The starting design is an antibody Fv modelled against a YCII-related domain-containing protein, or possibly one domain of it.

Target: MKYVLYYQSAPDVLEKAPIHGPAHRAYWREFLKNGSLLMIGPFANPEEGAMGIFTTREAAEAFAKEDPFVLNGVVTNWLVREWCECVIPE

Starting design: VH: QVQLVESGGGVVQPGGSLRLSCAASGFTFKKYAMHWVRQVPGKGLEWVAIIFQSGKDKYYADSVQGRFTISRDNSKKTLFLRMNSLRAEDTAVYYCAKAESYFLYLDYWGQGTLVTVSS VL: DIQMTQSPSTLSASVGDRVTITCRASQGIDMFLAWYQQKPGKAPKLLIYKASNLESGVPSRFSGSGSGTEFTLTITSLQPEDFATYYCQQTEPGTTFGQGTKVEIK

In silico complex, binder last:
């Protein structure tokens, strides 16, 4: 079981994301280091949004609440979905 | 096909001013951040400035801060660099470069325009 | 500012050699690194983006690896057209280039 955090991009995401990117990445490093964040990034078209994969719902929600991208309006909304992975990479 | 064409280079005296232009075509200009990068002949690349899509957010290298102004006209698909208080160390080839939309790597470059600052 | 340090500054090699160039960042930059090739009198050309992704039209003998602070550009079988200067760049705002690595004919 994994927990997928989905972000909805703001209309001006292409301008704002690079500007707030360094703070956002410094923030995600904490969650990568403690193992609660597994993967994160935008979709190939960042206007479509972004996602992160977490080991717990609590970590995903805590991440979103203080993420510089949320706080600075780079993304306008977020939600967490439970993801039942059927294939586990070696 | 993406094309970036710089113009406005030339010889100028120390303390003088110059305005560079970069005409862009083959992509939606207003969707991308744009850079100026310079290179002293025989030397390495030096980043000069970036301007984001709306033209509001701009960042400069310390060596040019307060002397150079980057700007853009999205309706004319043109990038500009106004250079004031020019010094001999500003002598370089100046490249216009297009950034990728999110990761900002420089996927397309112009051919450059030479600026020479000499007495 | 994040400082980018390339090594070596100059590299002598023969056609067919495996060439390795390293780039070190003064602080973590994740995968926000690009590699460029420049031939004399020409503009730089993008080779590698996001540390390891090959730009379209770049030969498969070029590859990039690394993340964080240490990155490598590798050419597995050097060709005559590969004698050039190579630059790394950290691509976050306030971007910086390495000082370059010139690959010369031995």

Every structure and binding outcome here comes from computation, and none has been measured. H: and L: mark the binder's heavy and light chains, while unprefixed residues belong to the target. Numbering is sequential along each chain, not by an antibody scheme.

CDR-H2 sits against a helical stretch of the target. H:F52 packs on E15, P18 and I19, H:Q53 hydrogen-bonds to the backbone of L14, H:S54 hydrogen-bonds to E15, and H:D57 rests on I19. CDR-H3 covers L14, A17 and P18 and reaches P46 and the strand residue P42. The light chain meets R25 through L:D30, L:F32 and L:E92, with L:D30 also pairing with R29.

Each mutant is built on the baseline, the best design so far, which at first is this one.

## Mutant 1

H:S101T/H:L104R/L:D30N/L:F32L alters residues that lie against L14, lie against P18, form salt bridges with R25 and R29, and pack on R25, respectively. Through these edits, predicted affinity falls sharply. No reliable pose emerges. Adding a positive charge and removing a negative one plausibly suits this arginine-bearing surface poorly, but no edit can be singled out.

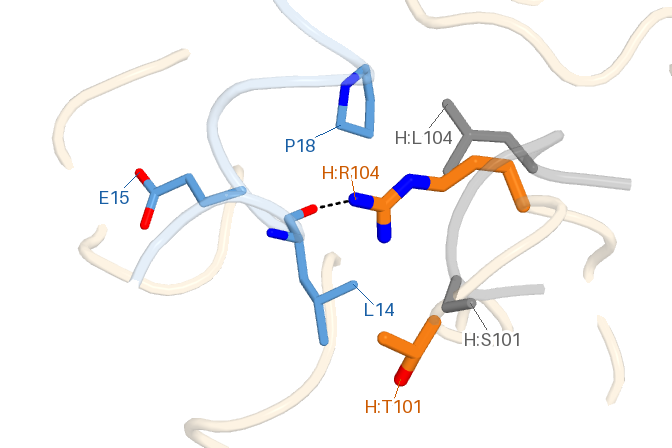
H:S101T and H:L104R near L14, E15 and P18, with old side chains gray, new ones orange and target residues blue. The close-ups each come from a single predicted structure, whose polar contacts are dashed; only those that persist from model to model count as bonds in the text.

## Mutant 2

H:D57L/L:F32R replaces an aspartate that touches I19 near the like-charged E15, and a ring that rests on R25. The computed call is that binding is down. H:L57 keeps the I19 contact, though H:F52 loses its own. L:R32 still touches R25 but sets positive charge beside positive charge, so the mutant may trade one repulsion for another.

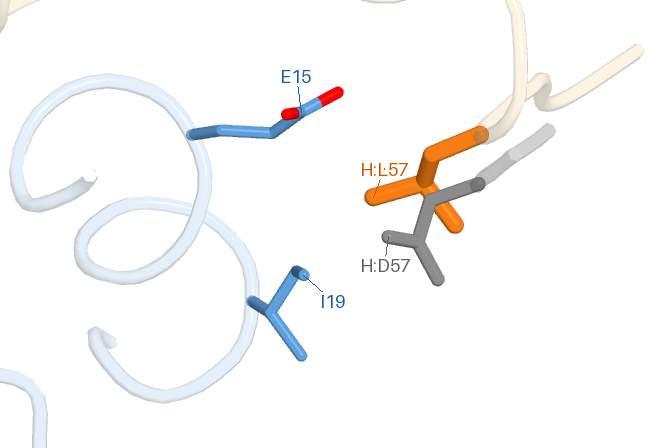
H:D57L beside E15 and I19.

## Mutant 3

H:F52Y/H:Y102T changes the ring on E15, P18 and I19 and the ring on A17, P42 and P46. Modelling suggests that the binder loses affinity. H:Y52 keeps the same partners, whereas H:T102 only grazes P42 and P46. The H:S101 contact with L14 and the L:D30 bridge to R25 also go. Threonine is probably too small to cover the tyrosine's patch.

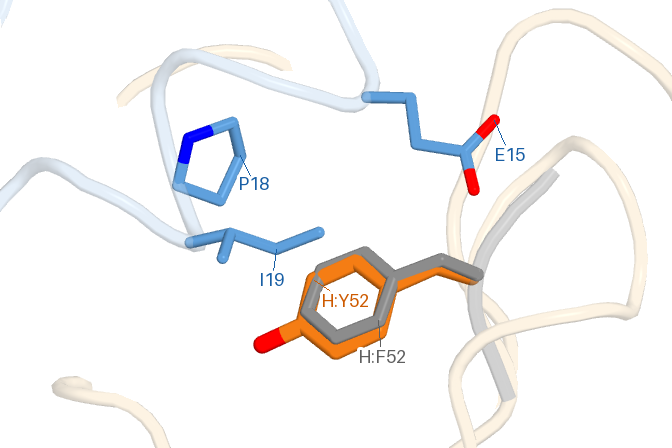
H:F52Y with E15, P18 and I19.

## Mutant 4

H:S101L/H:Y102F/H:L104V/L:P93S edits the CDR-H3 residues on L14, on A17, P42 and P46, and on P18, plus a CDR-L3 proline that brushes P18. The binder bearing them is predicted to engage the target far less tightly than the baseline does. Its placement is too uncertain to read contacts from. Even mild substitutions, taken together, may disturb the fit of a loop.

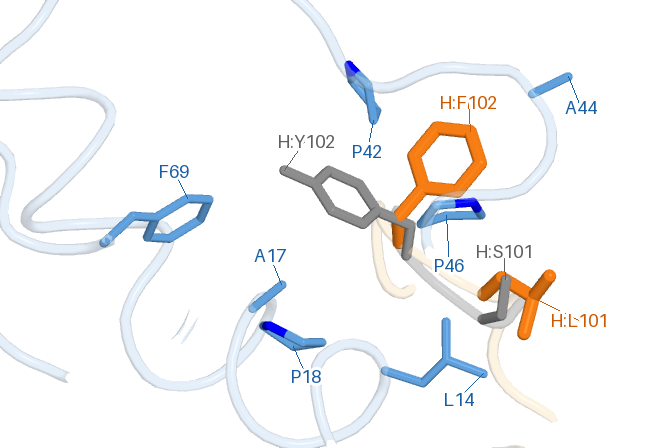
H:Y102F and H:S101L among target residues including L14, A17, P42 and P46.

## Mutant 5

H:S101Q/L:F32Y enlarges the serine on L14 and adds a hydroxyl to the ring on R25. With these edits, predicted affinity holds about steady, and the baseline stays. H:Q101 still meets L14, while L:Y32 keeps its packing and hydrogen-bonds to R25. The new bond may merely repay the cost of stripping water from its partners.

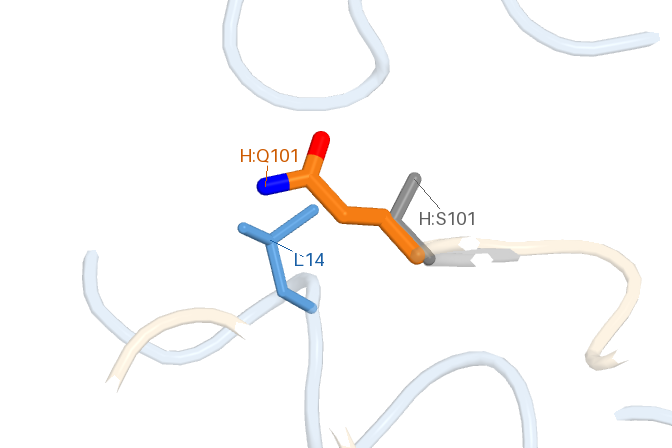
H:S101Q next to L14.

## Mutant 6

H:K31R/H:S101N swaps a CDR-H1 lysine that only skims L14 and E47, and the serine on L14. Here the modelled call is that binding is up. H:R31 forms a salt bridge with E47, and H:N101 preserves the L14 contact. Arginine's broad charged tip probably reaches the carboxylate better than lysine's does, although the edits are not tested apart. Both carry forward as the new baseline.

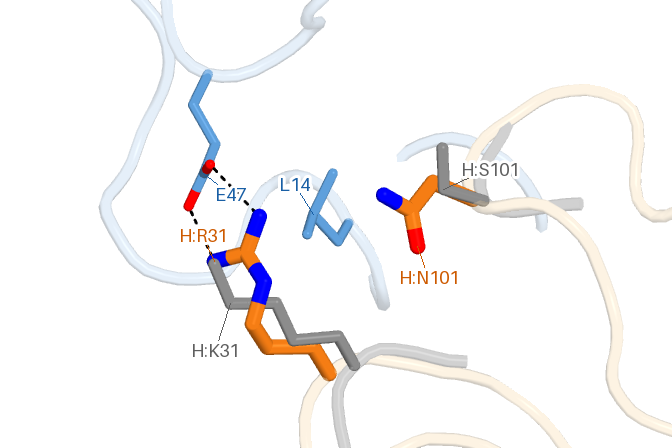
H:S101N and H:K31R with L14 and E47.

## Mutant 7

H:F52Y/H:Y102E/H:L104Q/L:F32L changes the side chains covering E15, P18 and I19, the A17/P42/P46 patch, P18 again, and R25. Modelling suggests a large loss of affinity. The complex has no dependable pose. Glutamate and glutamine are likely poor partners for alanine and proline surfaces, which offer little hydrogen bonding in exchange for lost water.

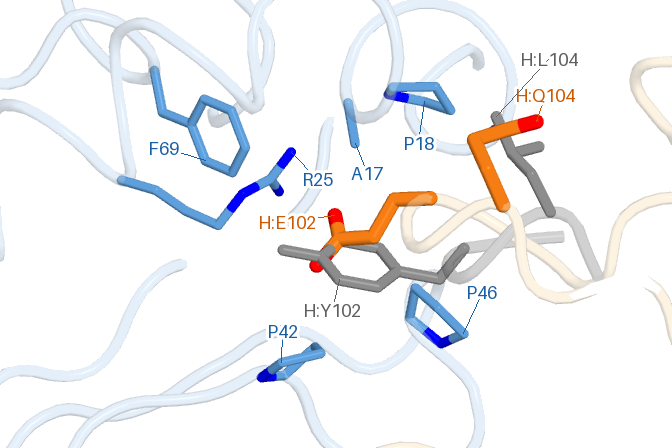
H:Y102E and H:L104Q among target residues including A17, P18, P42 and P46.

## Mutant 8

H:Y59D/L:F32V replaces a tyrosine at the edge of I19 and the ring on R25. This binder is expected to grip the target much more weakly than the baseline. H:D59 makes no lasting contact, L:V32 scarcely reaches R25, and H:F52 leaves E15. New contacts, H:Y102 with F69 and L:D30 with W28, do not compensate. Valine lacks the flat face that lets an aromatic ring lie along arginine, which may explain part of the drop.

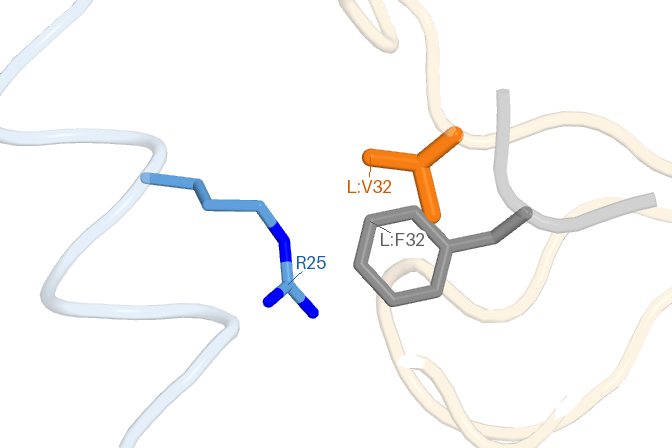
L:F32V beside R25.

## Mutant 9

H:R31T/H:Y102F edits the arginine paired with E47 and the tyrosine on A17, P42 and P46. Through this pair, computed affinity falls steeply. H:T31 has no stable partner. H:F102 keeps A17 and P42 but exchanges P46 for F69, and L:P93 picks up P22. Since much of the ring's packing survives, the missing salt bridge is the likelier cause.

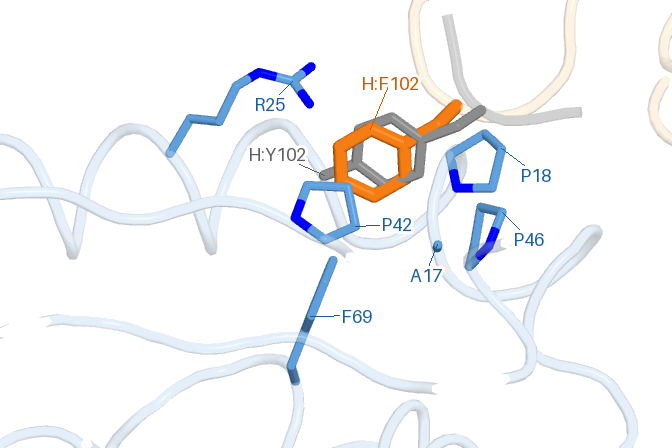
H:Y102F among target residues including A17, P42, P46 and F69.

## Mutant 10

H:F52H/H:S54K changes the ring on E15, P18 and I19 and the serine that hydrogen-bonds to E15 through both backbone and side chain. The prediction is that binding is far down. No convincing pose is found. Lysine may complement E15 in charge yet fail to reproduce serine's close bonding, while histidine offers P18 and I19 a more polar face.

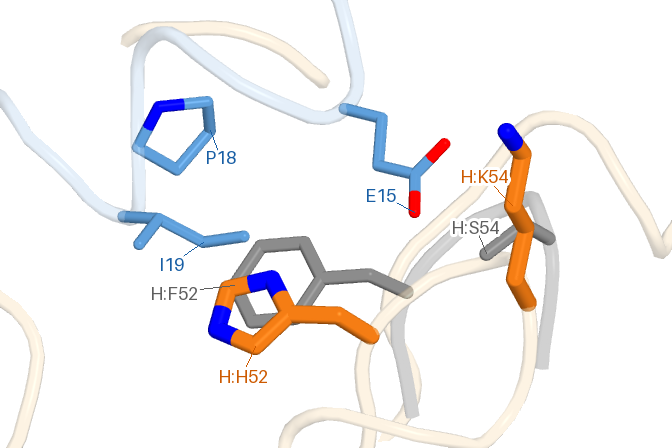
H:F52H and H:S54K near E15, P18 and I19.

## Mutant 11

H:R31A/H:Y59K/H:Y102I/L:F32V replaces the partner of E47, the tyrosine skirting I19, and the rings on the A17/P42/P46 patch and R25. Modelling suggests that the binder loses much of its affinity. H:A31 merely brushes L14, H:K59 finds no regular partner, and H:I102 retains P42 and P46 without A17. L:V32 does touch R25, and L:E92 and L:P93 gain P22, but this apparently cannot replace the salt bridge and the aromatic surfaces.

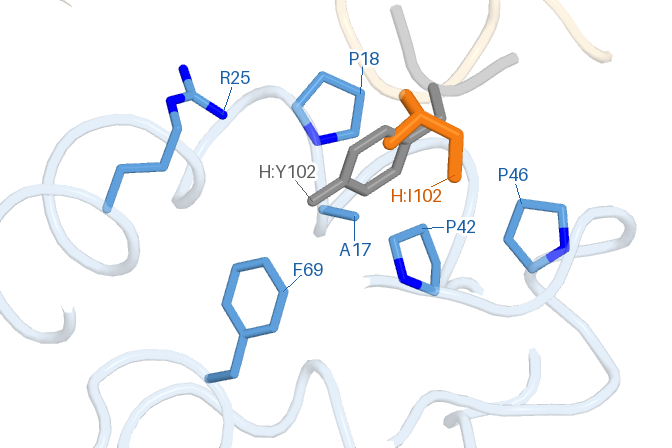
H:Y102I among target residues including A17, P42 and P46.

## Mutant 12

H:R31H/H:D57Y alters the arginine bridging to E47 and the aspartate on I19 near E15. The resulting binder is predicted to hold the target less tightly than the baseline. H:H31, shorter and mostly uncharged, drops out of contact. H:Y57 packs on E15 and I19, and L:P93 gains P18, while H:Y102 loses P46. The extra packing seems not to make up for the bridge.

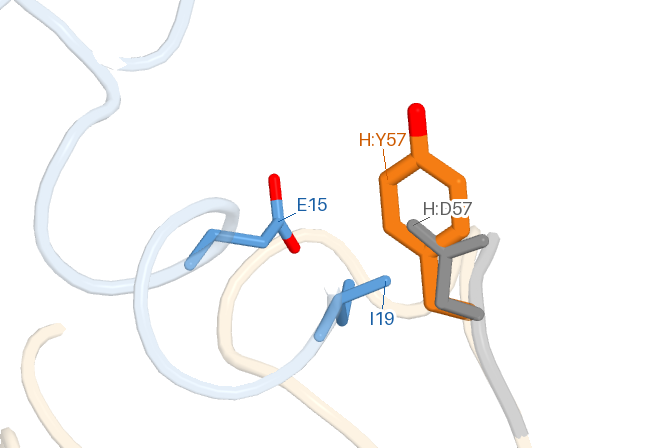
H:D57Y with E15 and I19.

## Mutant 13

H:N101E/H:L104K puts charges at the CDR-H3 positions touching L14 and P18. With these edits, predicted affinity drops a long way. The binder has no trustworthy placement. Both charges would face nonpolar side chains, a plausible penalty. Every mutant so far that replaces H:L104 has lacked a reliable pose, though always with other edits present.

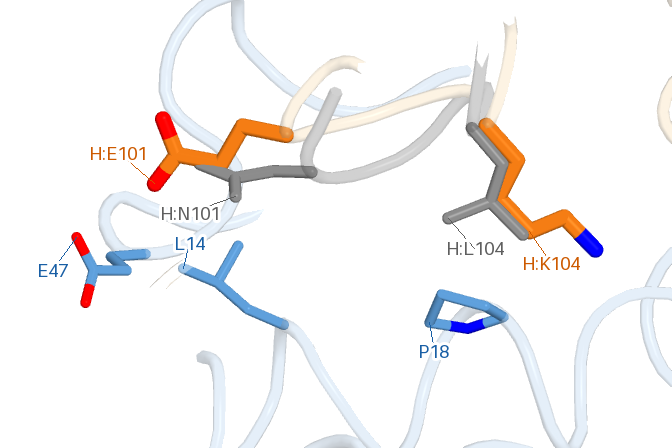
H:N101E and H:L104K near L14, P18 and E47.

## Mutant 14

L:M31I/L:L33F/L:E92D/L:G94R shortens the acid paired with R25 and changes three residues with no persistent target contact. The computed call is that binding is strongly up. L:D92 keeps the R25 bridge and packs on P22. L:I31, L:F33 and L:R94 still make no steady contact, yet L:D30 now hydrogen-bonds to W28, and both it and L:F32 pack against that tryptophan. The edits may reseat the light-chain loops, but their shares cannot be separated. All four join the baseline.

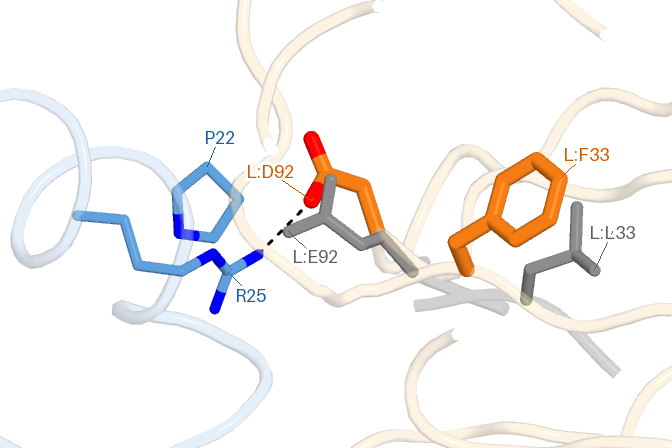
L:E92D and L:L33F, with P22 and R25.

## Mutant 15

H:D57I/H:F103M replaces the aspartate on I19 near E15 and a ring that by now only grazes P42. Modelling points to a large loss of affinity. H:I57 stays on I19, H:M103 falls out of contact, H:Y102 loses P46, and L:D30 gains a bridge to R25. These shifts do not readily explain so large a drop, though H:F103 may help shape CDR-H3.

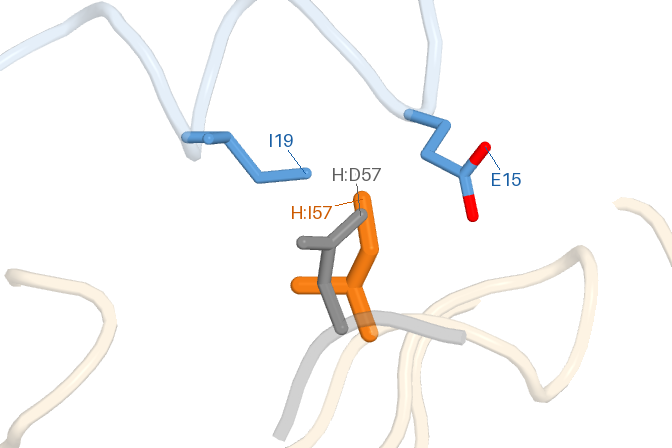
H:D57I beside E15 and I19.

## Mutant 16

H:S54N/L:D92G changes the serine bonded to E15 and the aspartate that meets P22 and R25. This binder is expected to engage the target far less tightly than the baseline. H:N54 preserves the hydrogen bonding and adds packing on E15, whereas L:G92 loses both partners and L:F32 leaves W28. H:F52 gains P18 and L:D30 bridges to R25, without rescuing the mutant. Removing the side chain at L:92 is the likelier cause.

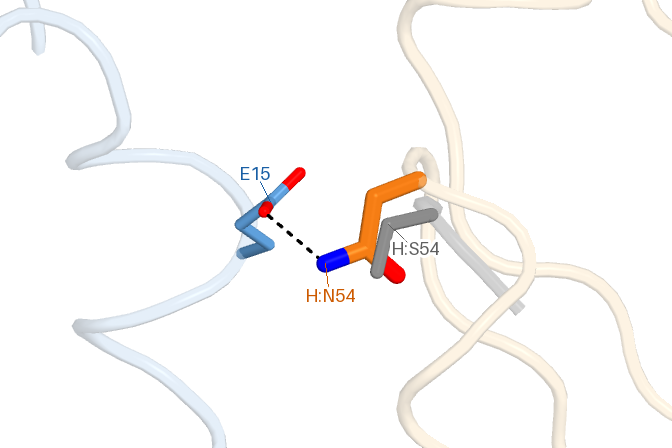
H:S54N next to E15.

## Mutant 17

H:Q53R/L:P93L edits the glutamine that bonds to the L14 backbone and lies on E15, and the proline on P22. Through these edits, modelled affinity falls sharply. H:R53 only skims P11, D12, L14 and E15, and L:L93 only skims P18, I19 and P22. H:F52 gains P18, but L:F32 loses W28. Bulkier residues seem to trade fitted contacts for glancing ones, even with acids near the new arginine.

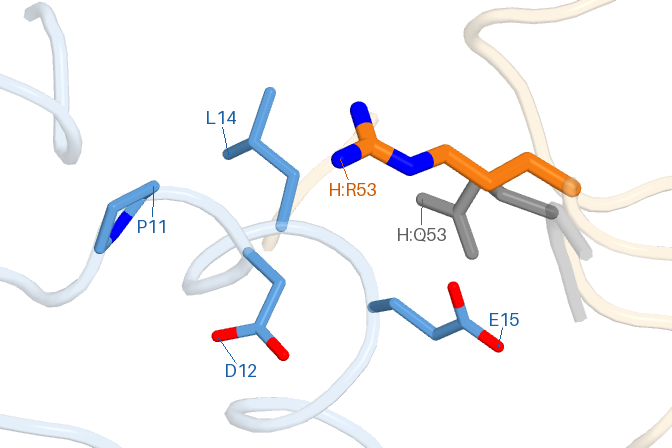
H:Q53R near P11, D12, L14 and E15.

## What the target wants

The best design is mutant 14, which carries H:K31R/H:S101N/L:M31I/L:L33F/L:E92D/L:G94R. It has a confidently modelled interface and is predicted to bind far better than the start.

Final design: VH: QVQLVESGGGVVQPGGSLRLSCAASGFTFKRYAMHWVRQVPGKGLEWVAIIFQSGKDKYYADSVQGRFTISRDNSKKTLFLRMNSLRAEDTAVYYCAKAENYFLYLDYWGQGTLVTVSS VL: DIQMTQSPSTLSASVGDRVTITCRASQGIDIFFAWYQQKPGKAPKLLIYKASNLESGVPSRFSGSGSGTEFTLTITSLQPEDFATYYCQQTDPRTTFGQGTKVEIK

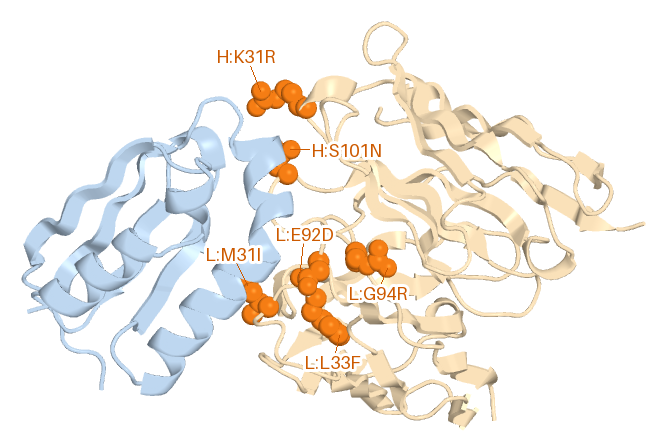
The whole final complex, with the target pale blue, the binder pale orange and side chains that differ from the start as orange spheres.

Because edits always come in groups, each preference is an inference. The predictions favor charged partners on either side of the site: arginine at H:31 for E47, and acids at L:30 and L:92 for R29 and R25. They also favor an aromatic ring at L:32, which finally packs on R25 and W28, and proline at L:93 against P22. Nearby loop positions that do not touch the target may help seat these residues.

In between, the favored arrangement has H:F52 on E15 and I19, H:Y102 on A17, P42 and P46, and H:L104 on P18. H:Q53 and H:S54 supply hydrogen bonds to the L14 backbone and E15, and a neutral polar residue such as asparagine suits H:101.

The predictions argue against putting charges on the nonpolar patches, placing a positive residue beside R25, shrinking the contacting rings, or giving up the salt bridges at H:31 and L:92. Apparent flaws also call for caution: H:D57 sits close to the like-charged E15, yet every mutant that replaces it is predicted to bind more weakly.